Scientist: The target is the bacterial FAD assembly factor SdhE.

Target sequence: MDHETRLKRLGFRSSHRGTREADMMIGGFFETYGRSWTPEQLDWFEALLEEQDVDIMGWAIGSIPCPPEWNGPMMQAMRDINYVTVVK

Starting binder: SEYLRREAKRLYEEGERLLDRLNELAKEVEKREHEPNAKEELLLIQDMKKTIRGIMYRLEKGKVDEELVENVEKTFEEIKKLIEELKQQ

All structures and binding changes here are computed, not measured.

Is the binder's N71→D variant an improvement over the starting design?

Colleague: Yes, a predicted improvement, and it becomes the running best. N71, on binder helix 3, has no steady partner, whereas D71 forms a salt bridge with target R20. Binder E67 also settles against that arginine. Aspartate adds a negative charge with little change in size, which probably suits this positive spot.

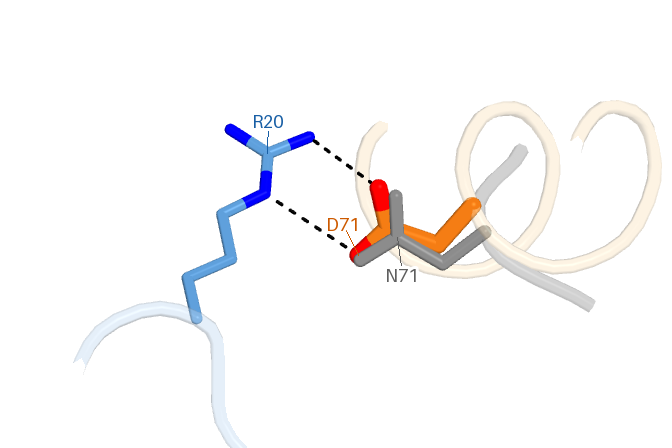
N71→D beside target R20, with the old side chain gray, the new one orange and the target blue. Each close-up shows one of several predicted models, with close polar atoms joined by dashes; only those that persist from model to model count as bonds in the text.

Scientist: Would E41→Y + D71→Q strengthen the binder's grip?

Colleague: No, the predicted grip weakens. Position 41, on helix 2, rests against target T5 either way, but neutral Q71 gives up the bridge to target R20 and only grazes D23. Binder E40 also loses target R6 and R9, and binder L44 loses R9. Either change could be responsible.

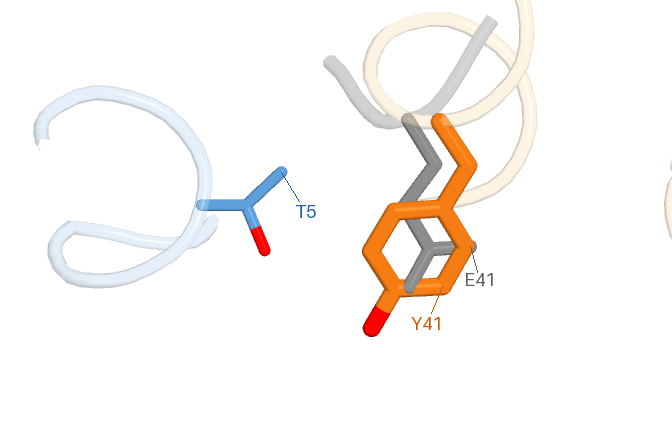
E41→Y beside target T5.

Scientist: Is M48→Y + L82→K a stronger or weaker binder than the running best?

Colleague: Much weaker in the prediction, with no reliable bound arrangement. Binder M48 and L82 normally meet the ring of target F12 from helices 2 and 3. Tyrosine may crowd that space, and lysine brings a charge to a greasy patch, but their effects can't be separated.

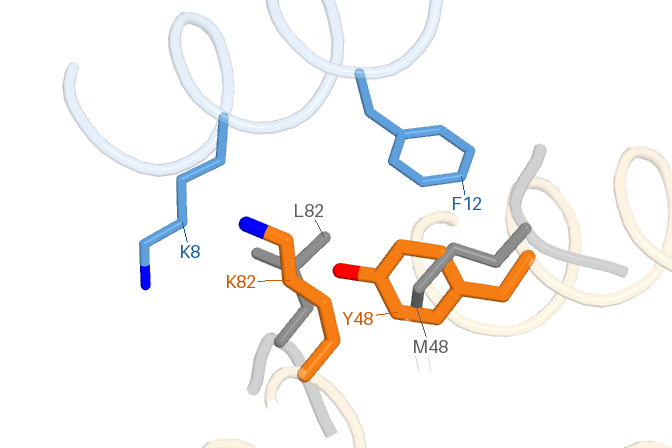
M48→Y + L82→K with target K8 and F12.

Scientist: Is binding impaired by G54→W?

Colleague: No, predicted binding is preserved. G54 on helix 2 makes no lasting contact, and even tryptophan only brushes target G18. The large ring apparently finds little to lie against, so glycine stays.

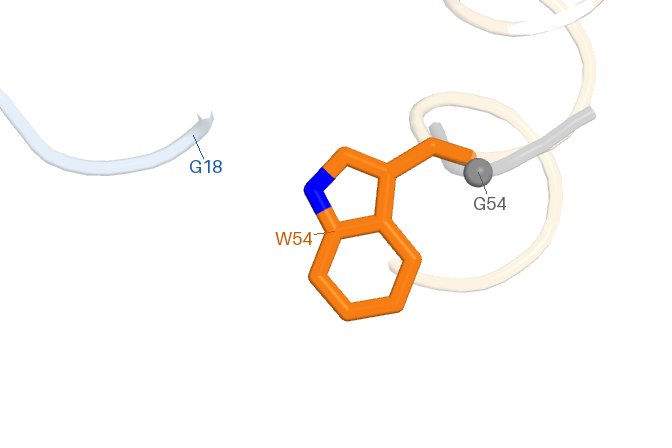
G54→W near target G18.

Scientist: Does E13→G + E30→R reduce the binder's hold?

Colleague: No, the modelled hold is essentially unaffected. Both positions lie on helix 1, and neither engages the target before or after. Neither change is kept.

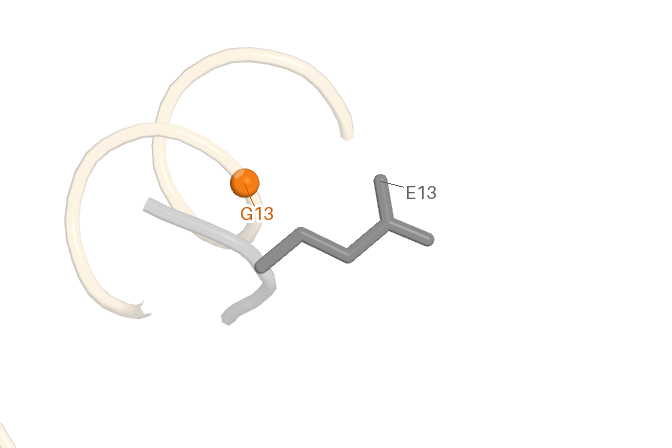
E13→G, with no target residue close enough to draw.

Scientist: Is the L44→E variant a stronger binder than the running best?

Colleague: No, it is predicted to be far weaker, and its placement is uncertain. L44 on helix 2 lies against target R9 and F12. Glutamate might seem a match for the arginine, but putting a charge beside the phenylalanine ring probably costs more than any pairing returns.

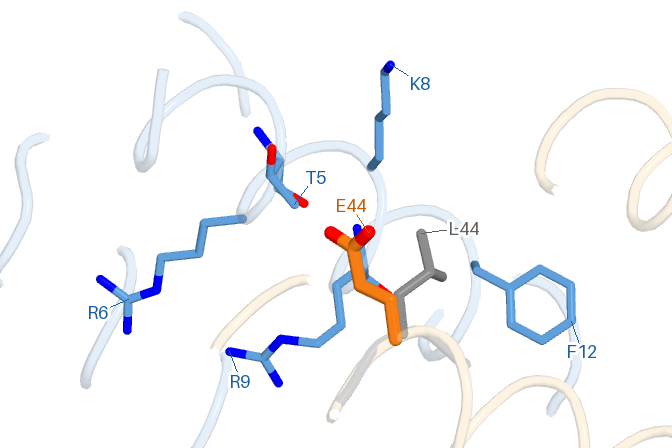
L44→E overlaid on the earlier design's pose, with target T5, R6, K8, R9 and F12.

Scientist: Does I79→K + L82→M improve on the running best?

Colleague: No, it's a large predicted step backward, with no convincing docked structure. Binder I79 and L82 both press on target F12 from helix 3. Methionine remains hydrophobic, so a buried lysine is the likelier culprit, though neither change is tested alone.

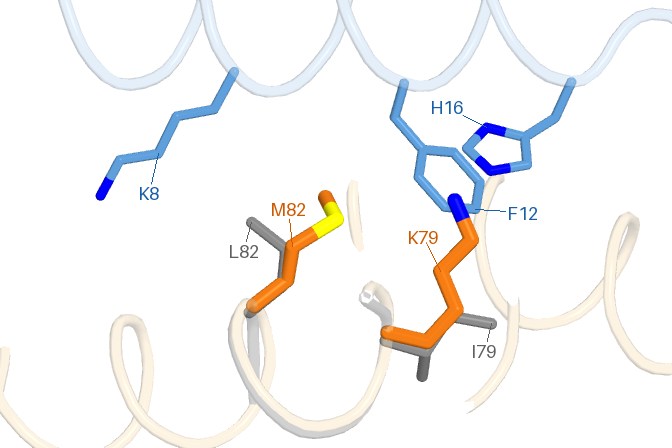
I79→K + L82→M overlaid on the earlier design's pose, with target K8, F12 and H16.

Scientist: Would N37→S + E78→K strengthen the grip?

Colleague: Yes, it strengthens predicted binding, and both changes enter the running best. N37 on helix 2 touches target M1 and makes backbone hydrogen bonds with D2, while the smaller serine only skims target D2 and T5. On helix 3, E78 lies against target F12 and hydrogen-bonds to H16, while lysine just grazes F12. Both positions lose contact, so the contacts don't explain the gain.

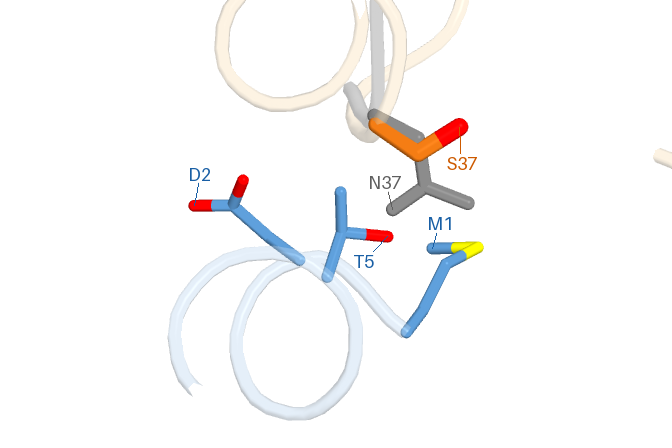
N37→S with target M1, D2 and T5.

Scientist: Is the D47→G variant stronger or weaker than the running best?

Colleague: Far weaker, by prediction, and it can't be placed with confidence. D47 sits against target F12 and R13. Glycine removes that side chain and may also loosen helix 2, which carries several of the residues surrounding F12.

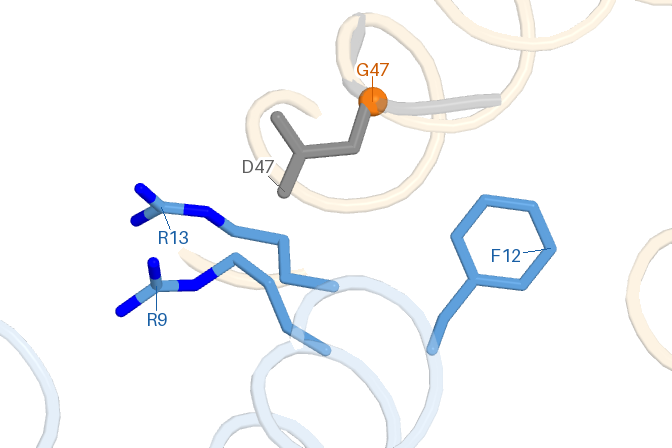
D47→G overlaid on the earlier design's pose, with target R9, F12 and R13.

Scientist: Does Q89→N impair binding?

Colleague: No, computed binding is preserved. This shortens an amide side chain at the binder's tail, where neither version has a steady target partner. Q89 stays.

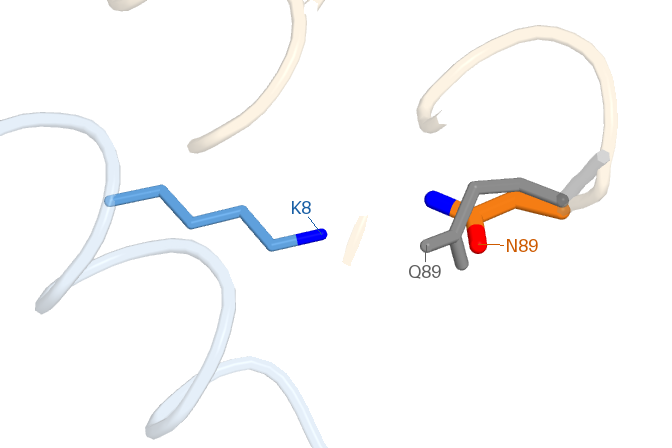
Q89→N with target K8.

Scientist: Does E40→Q + D47→A reduce the hold on the target?

Colleague: Yes, the predicted hold drops sharply, leaving no dependable binding geometry. Binder E40 lies against target T5 and R6 and forms a salt bridge with R9, while binder D47 meets target F12 and R13. Removing both acids from helix 2 plausibly leaves those arginines without a countercharge.

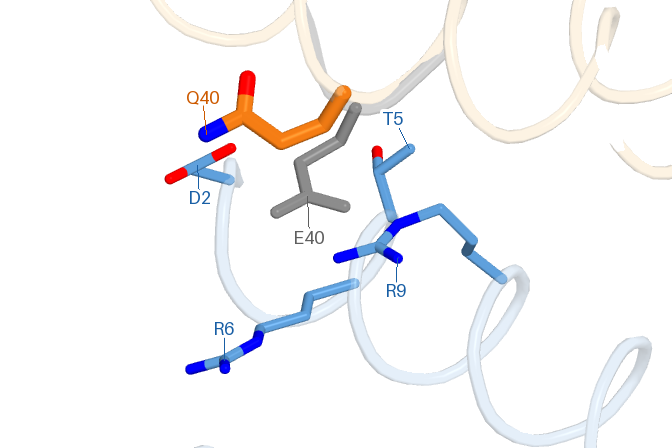
E40→Q overlaid on the earlier design's pose, with target D2, T5, R6 and R9.

Scientist: Is E40→Q alone a stronger binder than the running best?

Colleague: No, it is computed to be far weaker, even with binder D47 intact. Glutamine keeps the contacts with target T5 and R6, but the salt bridge to R9 becomes a hydrogen bond. Since the shape hardly changes, the likely cost is losing R9's charged partner without a replacement.

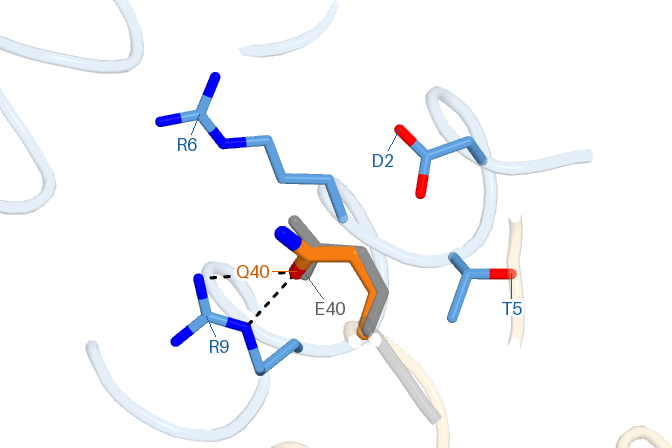
E40→Q with target D2, T5, R6 and R9.

Scientist: Is the F76→Y variant an improvement?

Colleague: No, it's predicted to be on par. Although position 76 is on helix 3, it doesn't engage the target with or without the added hydroxyl. F76 stays.

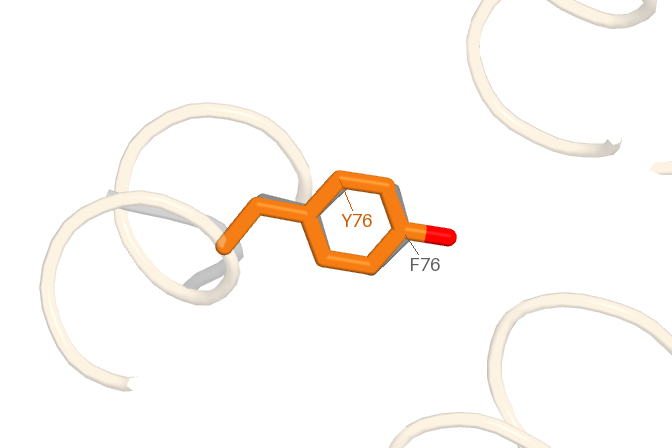
F76→Y, with no target residue close enough to draw.

Scientist: Would E40→W strengthen the binder's grip?

Colleague: No, it weakens the modelled grip. Tryptophan spreads across target D2, T5, R6 and E46 but cannot form glutamate's bridge to R9. Binder D47 picks up that bridge, while binder K50 comes close to target R13, positive against positive. That repulsion or the ring's bulk may outweigh the added contact.

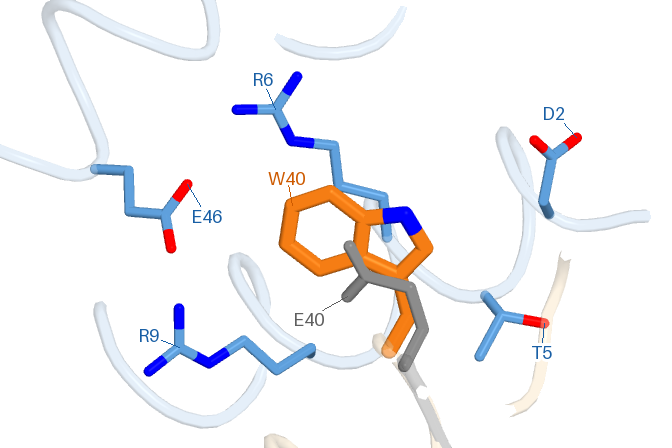
E40→W with target D2, T5, R6, R9 and E46.

Scientist: Is T51→Y + K74→R stronger or weaker than the running best?

Colleague: Weaker, in the prediction. T51 on helix 2 touches target F12, and tyrosine reaches H16 as well. Packing around F12 shifts, with binder T75 gaining contact and L82 losing it. On helix 3, K74 has no steady partner, whereas arginine approaches the like charge of target R20. Crowding, repulsion or both could account for the loss.

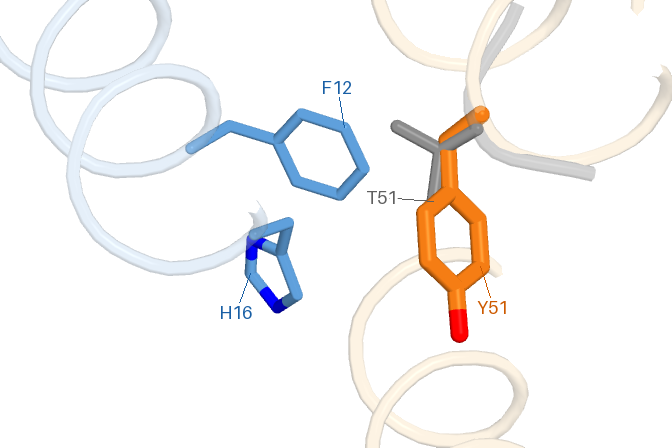
T51→Y with target F12 and H16.

Scientist: Is binding impaired by L43→G + D71→L?

Colleague: No, it's expected to be preserved. Glycine gives up most of L43's contact with target R9 from helix 2, and L71 trades the bridge to target R20 for packing against G18 and T19. Binder E67 also loses its R20 bridge and nears the like charge of target E21. In return, binder D47 pairs with target R9 and binder K78 meets target H16. These shifts may cancel out, and neither change is kept.

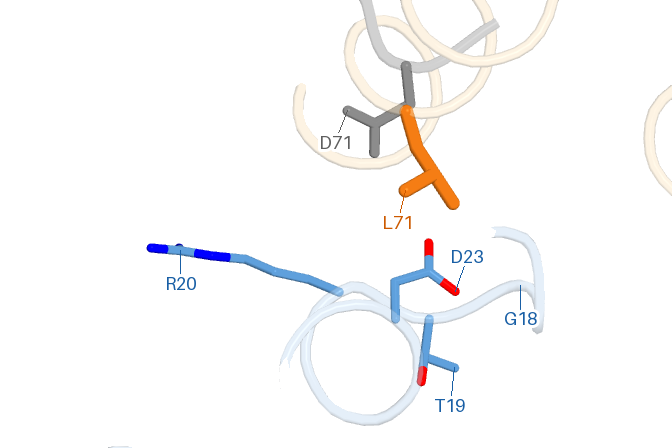
D71→L with target G18, T19, R20 and D23.

Scientist: Does T75→H + L82→K reduce the binder's hold?

Colleague: Yes, the predicted hold is greatly reduced, and no trustworthy complex emerges. On helix 3, T75 rests against target H16 and L82 against target F12. Histidine may be too bulky, and lysine too polar. Both variants containing L82→K fare badly, which casts suspicion on it without isolating it.

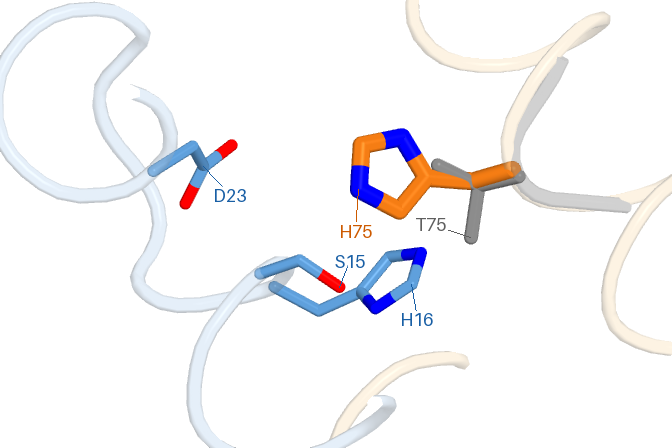
T75→H overlaid on the earlier design's pose, with target S15, H16 and D23.

Scientist: Is E40→T + K78→E a stronger binder than the running best?

Colleague: Yes, it is predicted to be stronger, and both changes are kept. Threonine gives up E40's salt bridge but nestles against target T5 and R9, while binder D47 takes over the pairing with R9. Position 78 returns to glutamate, exchanging a glancing touch on target F12 for the hydrogen bond to H16. A compact residue at 40 may work because R9 still has an acid beside it, but neither change can take sole credit.

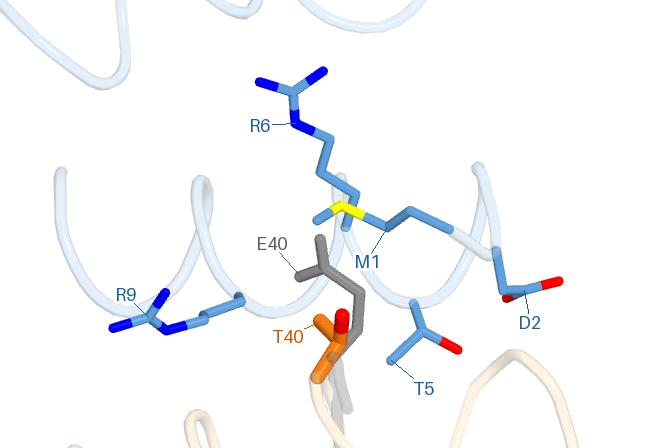
E40→T with target M1, D2, T5, R6 and R9.

Scientist: Is the P36→N variant an improvement over the running best?

Colleague: No, its predicted binding is on par. Proline in this binder loop only brushes target M1 and D2, and asparagine only D2. Little seems to depend on this edge contact, so P36 stays.

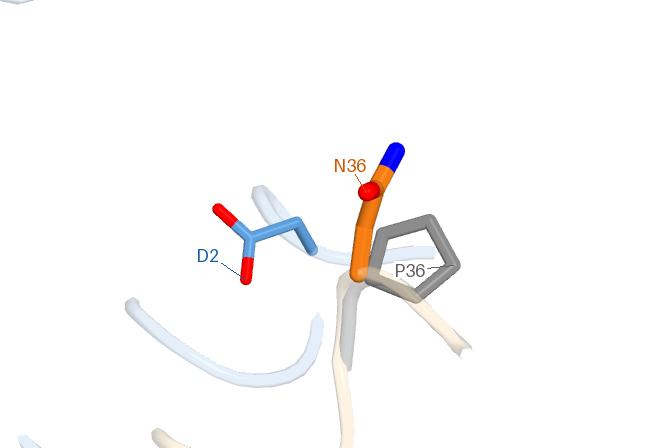
P36→N near target D2.

Scientist: Which design comes out best overall?

Colleague: The one carrying N37→S + E40→T + N71→D, with position 78 back at its original glutamate. It is predicted to bind far better than the start, with a confidently modelled interface.

Final binder: SEYLRREAKRLYEEGERLLDRLNELAKEVEKREHEPSAKTELLLIQDMKKTIRGIMYRLEKGKVDEELVEDVEKTFEEIKKLIEELKQQ

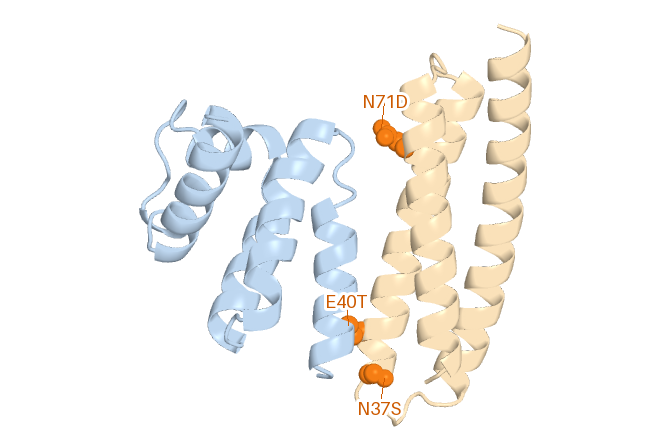
The final complex, with the target pale blue, the binder pale orange and side chains that differ from the start as orange spheres.

Scientist: What does this target want from a binder?

Colleague: The predictions favor a largely hydrophobic cradle for target F12, built from binder L44, M48 and T51 on helix 2 and I79 and L82 on helix 3. Around it, they favor acids facing the target's positive residues. In the final model, binder D47 pairs with target R9, binder E67, E70 and D71 with target R20, and binder E85 with target K8. D71 is the only gain shown by a single change, though its bridge can be traded for other contacts.

Target H16 is met by binder T51 and T75 and a hydrogen bond from E78. At binder position 40, the predictions accept glutamate bridging to target R9, or compact threonine with D47 supplying that bridge, and disfavor glutamine and tryptophan. Binder S37 accompanies a gain, but its own contribution is unresolved.

They argue against putting charge into the cradle or stripping away D47's side chain. Less certainly, since the evidence comes from paired changes, they disfavor bulkier rings at binder positions 48, 51 and 75 and positive charge close to target R20. The changes on helix 1, at the tail and at the fringe of the interface make little predicted difference.